# Designing a nanobody against Leptospira 4a-hydroxytetrahydrobiopterin dehydratase

Target, 4a-hydroxytetrahydrobiopterin dehydratase from Leptospira: MDPSELERIKKRIPSGWEIVSPEEIPVLEKTFHFTSYRSAVEFVNALAAIAEKMDHHPDLILRYNTVKVEVTTHSKKAITELDLSFVEKTEEVFLAL

Starting nanobody binder, numbered sequentially: QVQLVESGGGLAQAGGSLRLSCAASGRTDSISSTAWFRQPPGKEREFVAAGFWSLDLTYYADSVKGRFTISRDNAKNTVYLQMNSLKPEDTAVYYCAAAGKSRFRREGWKIYWGQGTQVTVSS

Co-folded model of the target and the binder:
Amino acid sequence: MDPSELERIKKRIPSGWEIVSPEEIPVLEKTFHFTSYRSAVEFVNALAAIAEKMDHHPDLILRYNTVKVEVTTHSKKAITELDLSFVEKTEEVFLAL
Amino acid sequence: QVQLVESGGGLAQAGGSLRLSCAASGRTDSISSTAWFRQPPGKEREFVAAGFWSLDLTYYADSVKGRFTISRDNAKNTVYLQMNSLKPEDTAVYYCAAAGKSRFRREGWKIYWGQGTQVTVSS
Repeated sequence: MDPSELERIKKRIPSGWEIVSPEEIPVLEKTFHFTSYRSAVEFVNALAAIAEKMDHHPDLILRYNTVKVEVTTHSKKAITELDLSFVEKTEEVFLAL
Repeated sequence: QVQLVESGGGLAQAGGSLRLSCAASGRTDSISSTAWFRQPPGKEREFVAAGFWSLDLTYYADSVKGRFTISRDNAKNTVYLQMNSLKPEDTAVYYCAAAGKSRFRREGWKIYWGQGTQVTVSS
């Protein structure tokens, strides 16, 4: 990823999100914490609905009280506007639940 | 500056219906999603329904799915919760909440809450 594009993306992502680059493909990643497993499951279900509506799907790792969200545009091997939009909707869901 | 005012609560019988309203005022153009929560007597506040308006997507808690409908009237800056087939378990104070982002700086998310409206469902 171009260093100047990386800085541009960093300015646009919400607090707590990280850019990780496994195998040189940049991915937006954040772990969300919940007071119960039920709340974490509700979060996953809401994100699944958003993913279907956007036709853009993250990797979701559900644990007892956490959900790790990872999103990238695999076909472009890059972070795109779809990823940034998904991240914003993820924050909206977290605030609503 | 967004203010939310709920209305439409009251007493209903089991099997009945009520429609709650959440009127928004102030900087309403920053609101991207709206949700309803409820707090039953002696219990924690729980999620009921949400609208993600830019996606034209609504989402419901399992306990209300098929009975409650969230909707919005953009012209009136008002969100509604239509509650049908009411049960005594639906008795709660209902709150609307709205999420909006800073008009200039993007990570500045803000949640606004109404003061709540009481819904009581008798058997």

All structures and binding effects here are model predictions, and experiments might show something different.

## Trial 1: Arg105 to Pro

The binder's Arg105, in CDR3, had no stable contact with the target. The proline variant was predicted to outperform the starting design and became the current lead. Pro105 made no stable contact either, although the backbone of binder Ser33 gained a hydrogen bond to target Glu92. Proline restricts backbone motion and may have helped by stiffening the loop.

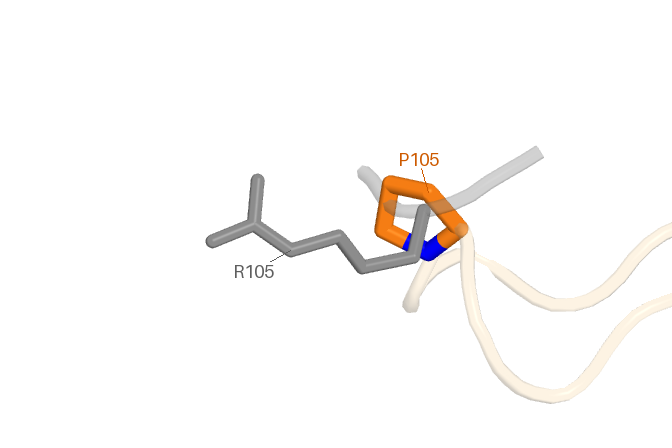
Arg105 to Pro, with the old side chain gray and the new one orange; target residues, blue in these close-ups, are too distant to appear. These views use one predicted model apiece and draw its polar contacts as dashes; the discussion ignores those that don't recur across predictions.

## Trial 2: Ile111 to Arg

Ile111, in the binder's CDR3, only grazed target Leu95. According to the structural model, arginine increased binding, and the substitution was kept. Arg111 packed against target Leu95 and Ala96 and hydrogen-bonded to the Leu95 backbone. Near the end of a helix, backbone carbonyls are often available, which probably suited a long side chain tipped with hydrogen-bond donors.

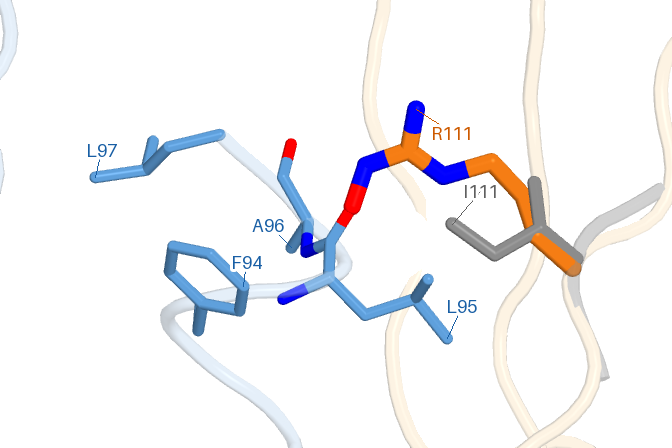
Ile111 to Arg, with target Phe94, Leu95, Ala96 and Leu97.

## Trial 3: Asp56 to Ala and Lys101 to Glu

The binder's Asp56 in CDR2 brushed target Lys53, while its Lys101 in CDR3 formed a salt bridge with target Glu88. Predicted affinity decreased sharply relative to the current lead, and the pair was discarded. Ala56 still brushed Lys53, but Glu101 had no stable partner. Replacing an attraction to Glu88 with a like charge was the likelier cause, though the substitutions were not separated.

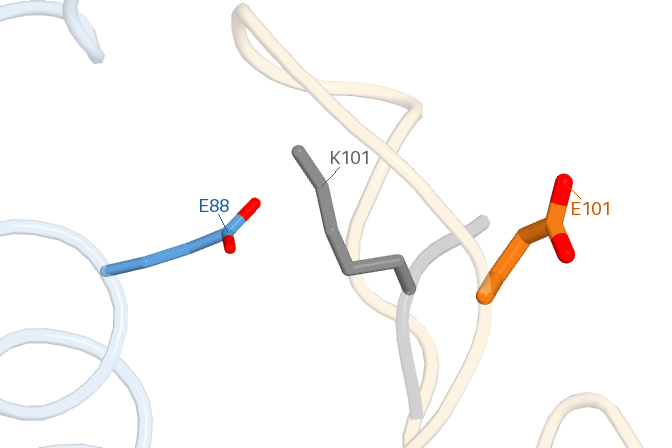
Lys101 to Glu, with target Glu88.

## Trial 4: Ser32 to Val

Ser32, in the binder's CDR1, hydrogen-bonded to target Glu92. With valine applied, predicted binding was reduced, so serine stayed. Val32 packed against Glu92 but could offer its carboxylate no hydroxyl. Hydrogen bonds from binder Ser33 to Glu92 and from binder Trp109 to target Glu88 also disappeared, suggesting a wider disturbance of the polar contacts along this helix.

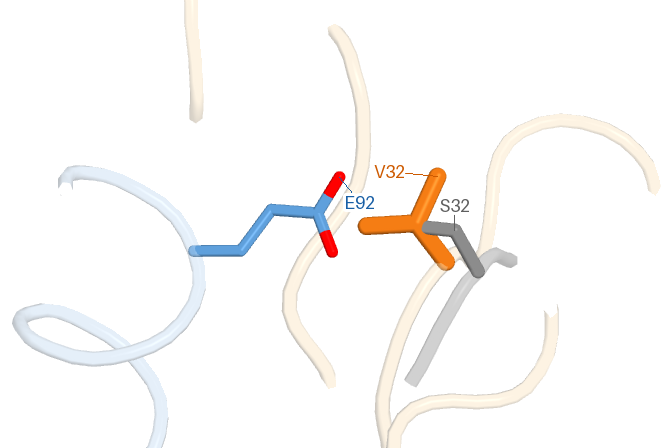
Ser32 to Val, with target Glu92.

## Trial 5: Leu55 to Phe and Lys110 to Arg

The binder's Leu55 in CDR2 lay against target Ile50, Met54 and Lys89, and its Lys110 in CDR3 skimmed target Leu95. With both substitutions in place, computed binding stayed about level, and neither was kept. Phe55 retained Ile50 and Lys89 but lost Met54, while Arg110 remained peripheral. Binder Trp109 regained packing on Leu95 but lost its hydrogen bond to target Glu88, and binder Ser54 lost its bond to Lys89. Gains and losses may have roughly balanced.

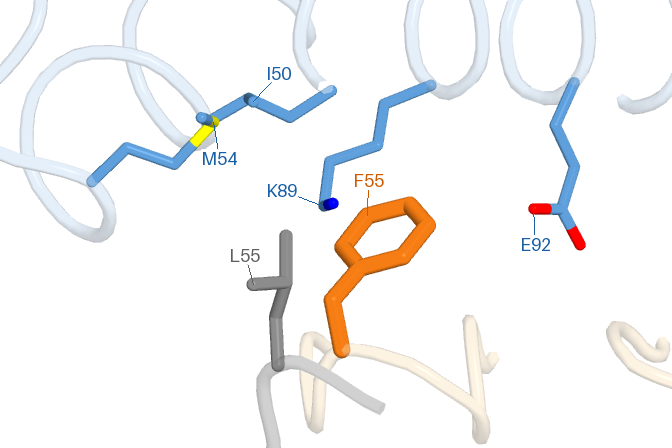
Leu55 to Phe, with target Ile50, Met54, Lys89 and Glu92.

## Trial 6: Leu57 to Tyr

Leu57, in the binder's CDR2, rested on target Ala49, Ile50 and Lys53. The binder carrying tyrosine was predicted to underperform the current lead by a wide margin and was dropped. Tyr57 retained only Ala49, and binder Phe52 also lost contact with Ile50. The long, flat ring apparently could not match leucine's fit against this helix.

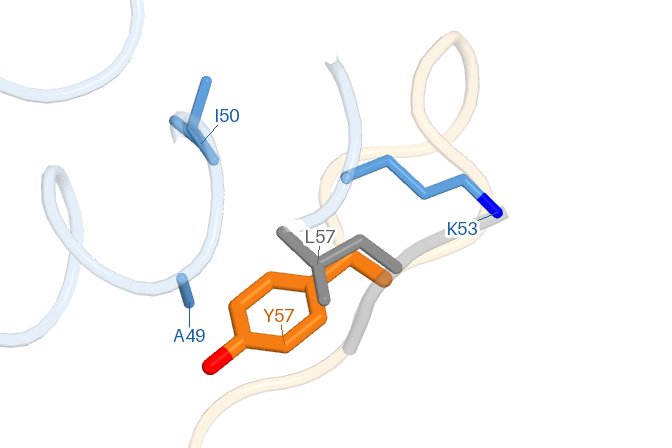
Leu57 to Tyr, with target Ala49, Ile50 and Lys53.

## Trial 7: Ser54 to Asp and Trp109 to Val

The binder's Ser54 in CDR2 hydrogen-bonded to target Lys89. Its Trp109 in CDR3 hydrogen-bonded to target Glu88 and packed on Glu92. In the structural model, the substitutions together increased binding, and both entered the current lead.

Asp54 formed a salt bridge with Lys89, and Val109 nestled against target Glu91, Glu92 and Leu95. CDR3 also engaged another region: binder Pro105 packed on target Arg12, and binder Arg106 formed a backbone-to-backbone hydrogen bond with target Ser15. Charge pairing, a resettled loop or both could have accounted for the gain.

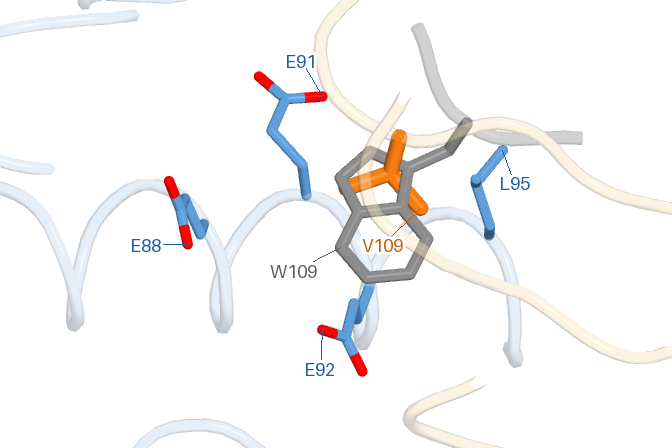
Trp109 to Val, with target Glu88, Glu91, Glu92 and Leu95.

## Trial 8: Ser102 to Met

Ser102, in the binder's CDR3, had no lasting target contact. The methionine variant roughly matched the current lead in predicted affinity and was not adopted. Met102 packed on target Pro14 and Glu88, and its backbone hydrogen-bonded to Glu88. However, binder Lys101 lost its salt bridge to that glutamate, so one interaction seemed to have been traded for another.

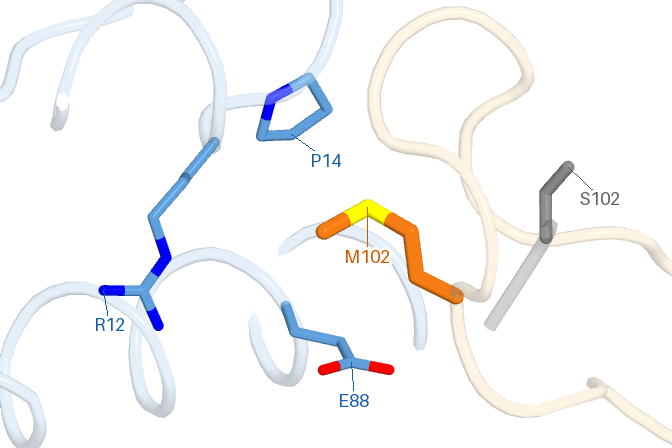
Ser102 to Met, with target Arg12, Pro14 and Glu88.

## Trial 9: Asp29 to Ser

Asp29, in the binder's CDR1, did not engage the target. With serine applied, binding was predicted to be maintained, and the current lead stood. Ser29 likewise found no partner. Despite a little added packing elsewhere, the charge at this position probably mattered little so far from the target.

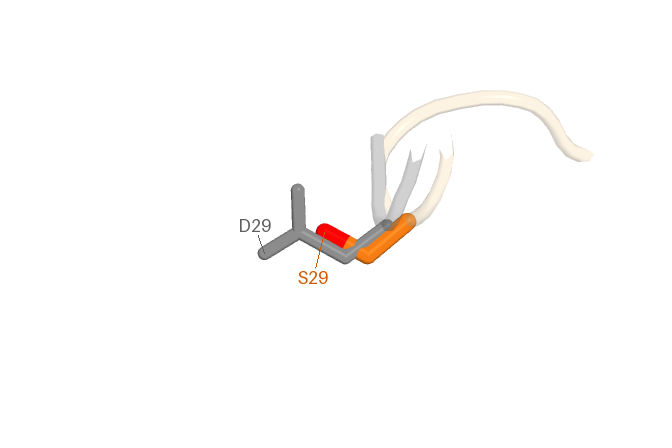
Asp29 to Ser, with no target residue near enough to draw.

## Trial 10: Leu57 to Ser

The binder's Leu57 now packed on target Ala49 and Ile50. With serine in place, modelled binding fell, and leucine was retained. Ser57 touched only target Lys53, and binder Tyr59 lost a hydrogen bond to target Glu42. Since both serine and tyrosine gave up Ile50, the site appeared to favor a medium-sized aliphatic side chain.

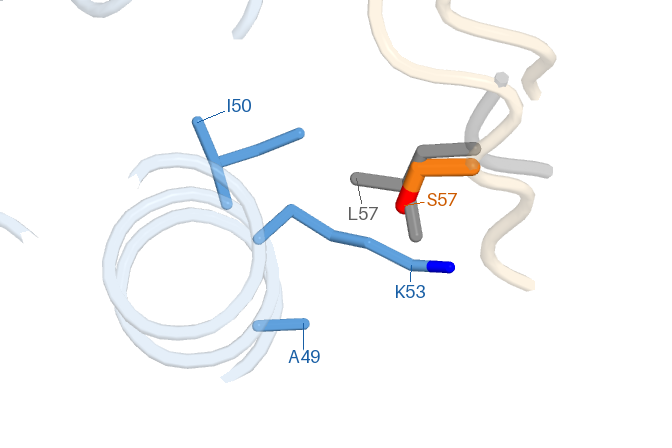
Leu57 to Ser, with target Ala49, Ile50 and Lys53.

## Trial 11: Leu55 to Ile and Tyr59 to Asn

In the binder's CDR2, Leu55 packed on target Ile50, Met54 and Lys89, while Tyr59 lay against target Glu42, Ala46 and Leu97 and hydrogen-bonded to Glu42. The double variant was predicted to bind far less well than the current lead and was rejected. Ile55 preserved leucine's contacts and added target Lys53. Asn59 made no stable contact, and binder Phe47 in the framework lost Leu97. This pointed toward removal of the aromatic ring as the cause, without isolating it.

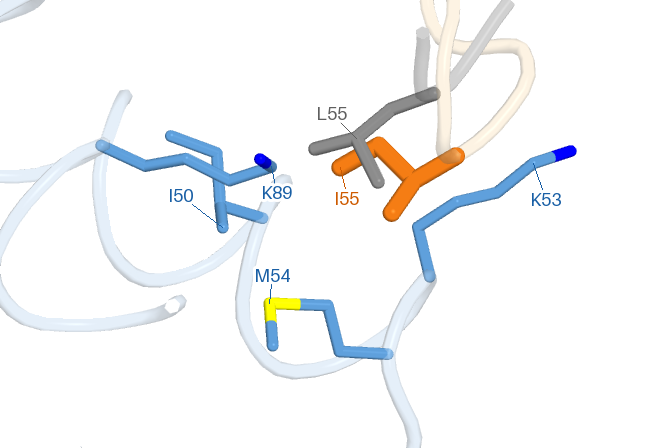
Leu55 to Ile, with target Ile50, Lys53, Met54 and Lys89.

## Trial 12: Asp56 to Thr and Arg106 to Tyr

The binder's Asp56 lightly touched target Lys53, and its Arg106 shared a backbone hydrogen bond with target Ser15. According to the model, these substitutions greatly decreased binding, and neither was carried forward. The complex could not be modelled reliably, so no contacts were available to explain the result. Asp56 had been replaced in trial 3 as well, but never alone, leaving its role uncertain.

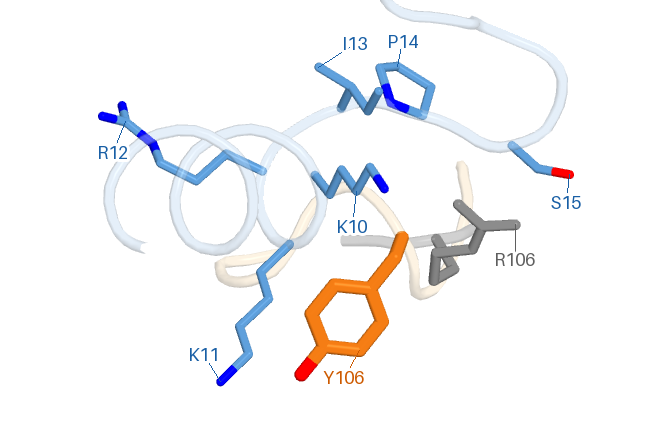
Arg106 to Tyr, with the target stretch from Lys10 to Ser15.

## Trial 13: Val109 to Phe

The binder's Val109 packed against target Glu91, Glu92 and Leu95. The phenylalanine variant had about the same computed affinity as the current lead, so valine remained. Phe109 kept those contacts and reached target Glu88, but binder Lys101 lost its packing there, and binder Asp54 came close to the like-charged Glu92. The position seemed to accommodate a ring without profiting from it.

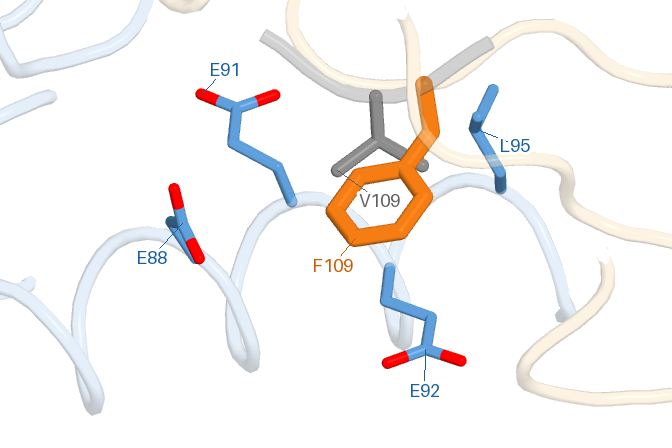
Val109 to Phe, with target Glu88, Glu91, Glu92 and Leu95.

## Trial 14: Phe52 to Tyr

Phe52, in the binder's CDR2, bridged two target helices by touching Ile50, Glu92 and Val93. With tyrosine applied, expected binding was reduced, and the substitution was set aside. Tyr52 kept Ile50 and Val93 but lost Glu92. The added hydroxyl was probably hard to accommodate in this largely nonpolar site.

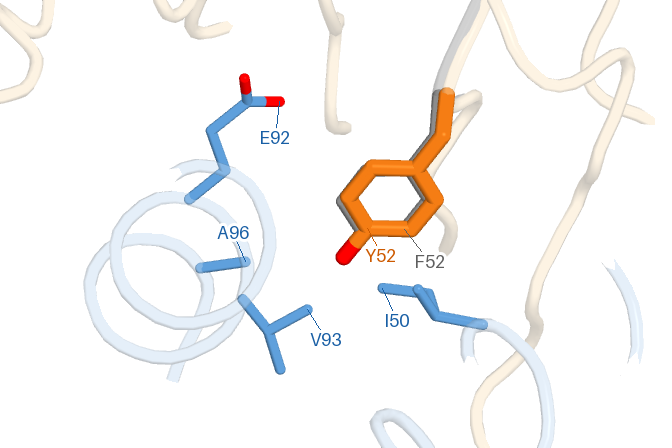
Phe52 to Tyr, with target Ile50, Glu92, Val93 and Ala96.

## Trial 15: Thr34 to Asn and Ala99 to Ile

Neither Thr34 in the binder's CDR1 nor Ala99 in its CDR3 had a stable target contact. With both substitutions in place, predicted binding rose markedly, and the variant became the current lead. Asn34 made no contact, whereas Ile99 packed on target Glu92, Leu95 and Ala96. Binder Ala35 and Phe37 also gained packing on target Ala96 and Leu97, respectively. Isoleucine plausibly filled space that alanine had left empty, although an indirect contribution from Asn34 could not be excluded.

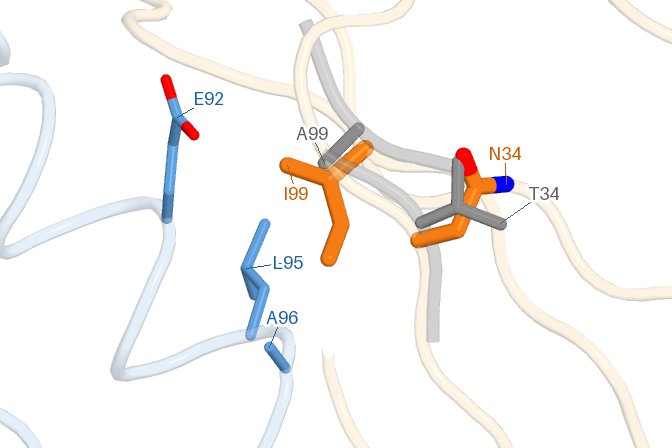
Ala99 to Ile and Thr34 to Asn, with target Glu92, Leu95 and Ala96.

## Trial 16: Ser32 to Arg and Tyr59 to Trp

The binder's Ser32 hydrogen-bonded to target Glu92, and its Tyr59 packed on target Asn45 and Ala46. The double variant was predicted to bind about as well as the current lead and did not replace it. Arg32 packed on Glu92 without forming a salt bridge, while Trp59 extended tyrosine's contacts to target Ala49 and Leu97. The broader packing may have offset the lost serine hydrogen bond.

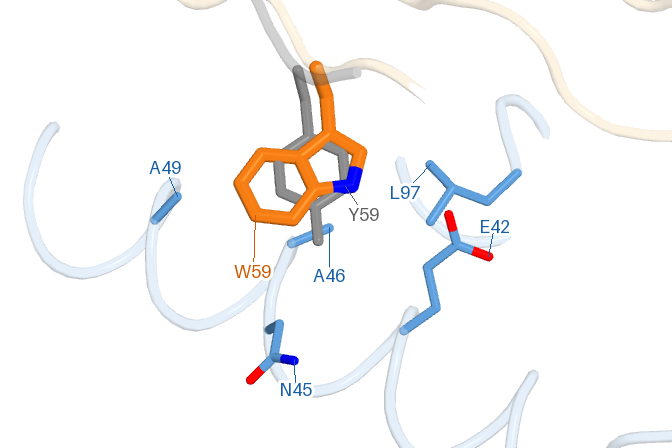
Tyr59 to Trp, with target Glu42, Asn45, Ala46, Ala49 and Leu97.

## The final design

The best design came from trial 15 and carried Thr34 to Asn, Ser54 to Asp, Ala99 to Ile, Arg105 to Pro, Trp109 to Val and Ile111 to Arg. It was predicted to bind far better than the starting nanobody, with a confidently modelled interface.

Final sequence: QVQLVESGGGLAQAGGSLRLSCAASGRTDSISSNAWFRQPPGKEREFVAAGFWDLDLTYYADSVKGRFTISRDNAKNTVYLQMNSLKPEDTAVYYCAAIGKSRFPREGVKRYWGQGTQVTVSS

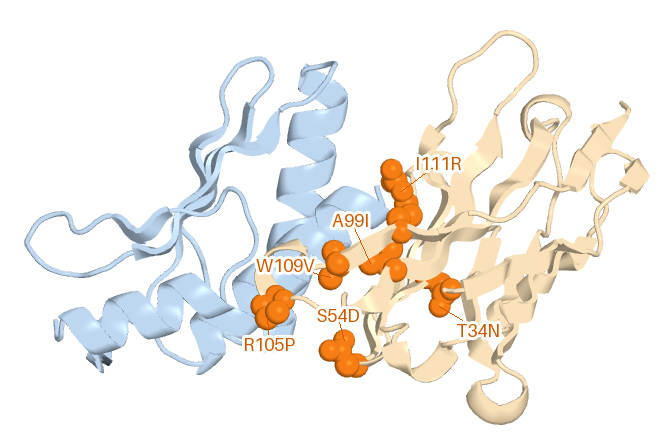
The final complex, with the target pale blue, the binder pale orange and the substituted side chains as orange spheres.

## What the target wants from a binder

The predictions favored nonpolar packing across two target helices. Binder Phe52, Leu55, Leu57 and an aromatic residue at 59 covered the face from Asn45 to Met54. Binder Ile99 and Val109, with framework Phe37 and Phe47, covered the region from Glu91 to Leu97.

They also favored complementary polar groups around this core: binder Asp54 facing target Lys89, Lys101 facing Glu88, Ser32 and Ser33 bonding to Glu92, and Arg111 reaching the Leu95 backbone. Proline was preferred to arginine at binder position 105.

The binder substitutions to avoid, by these predictions, were valine at 32, tyrosine at 52, and tyrosine or serine at 57. Glutamate at 101, asparagine at 59, tyrosine at 106 and replacements of Asp56 were also suspect, although each was tried only in a pair. Added bulk was associated with a predicted gain at the previously noncontacting position 99, but brought none at 102 or 109, where it displaced a neighbor's contacts.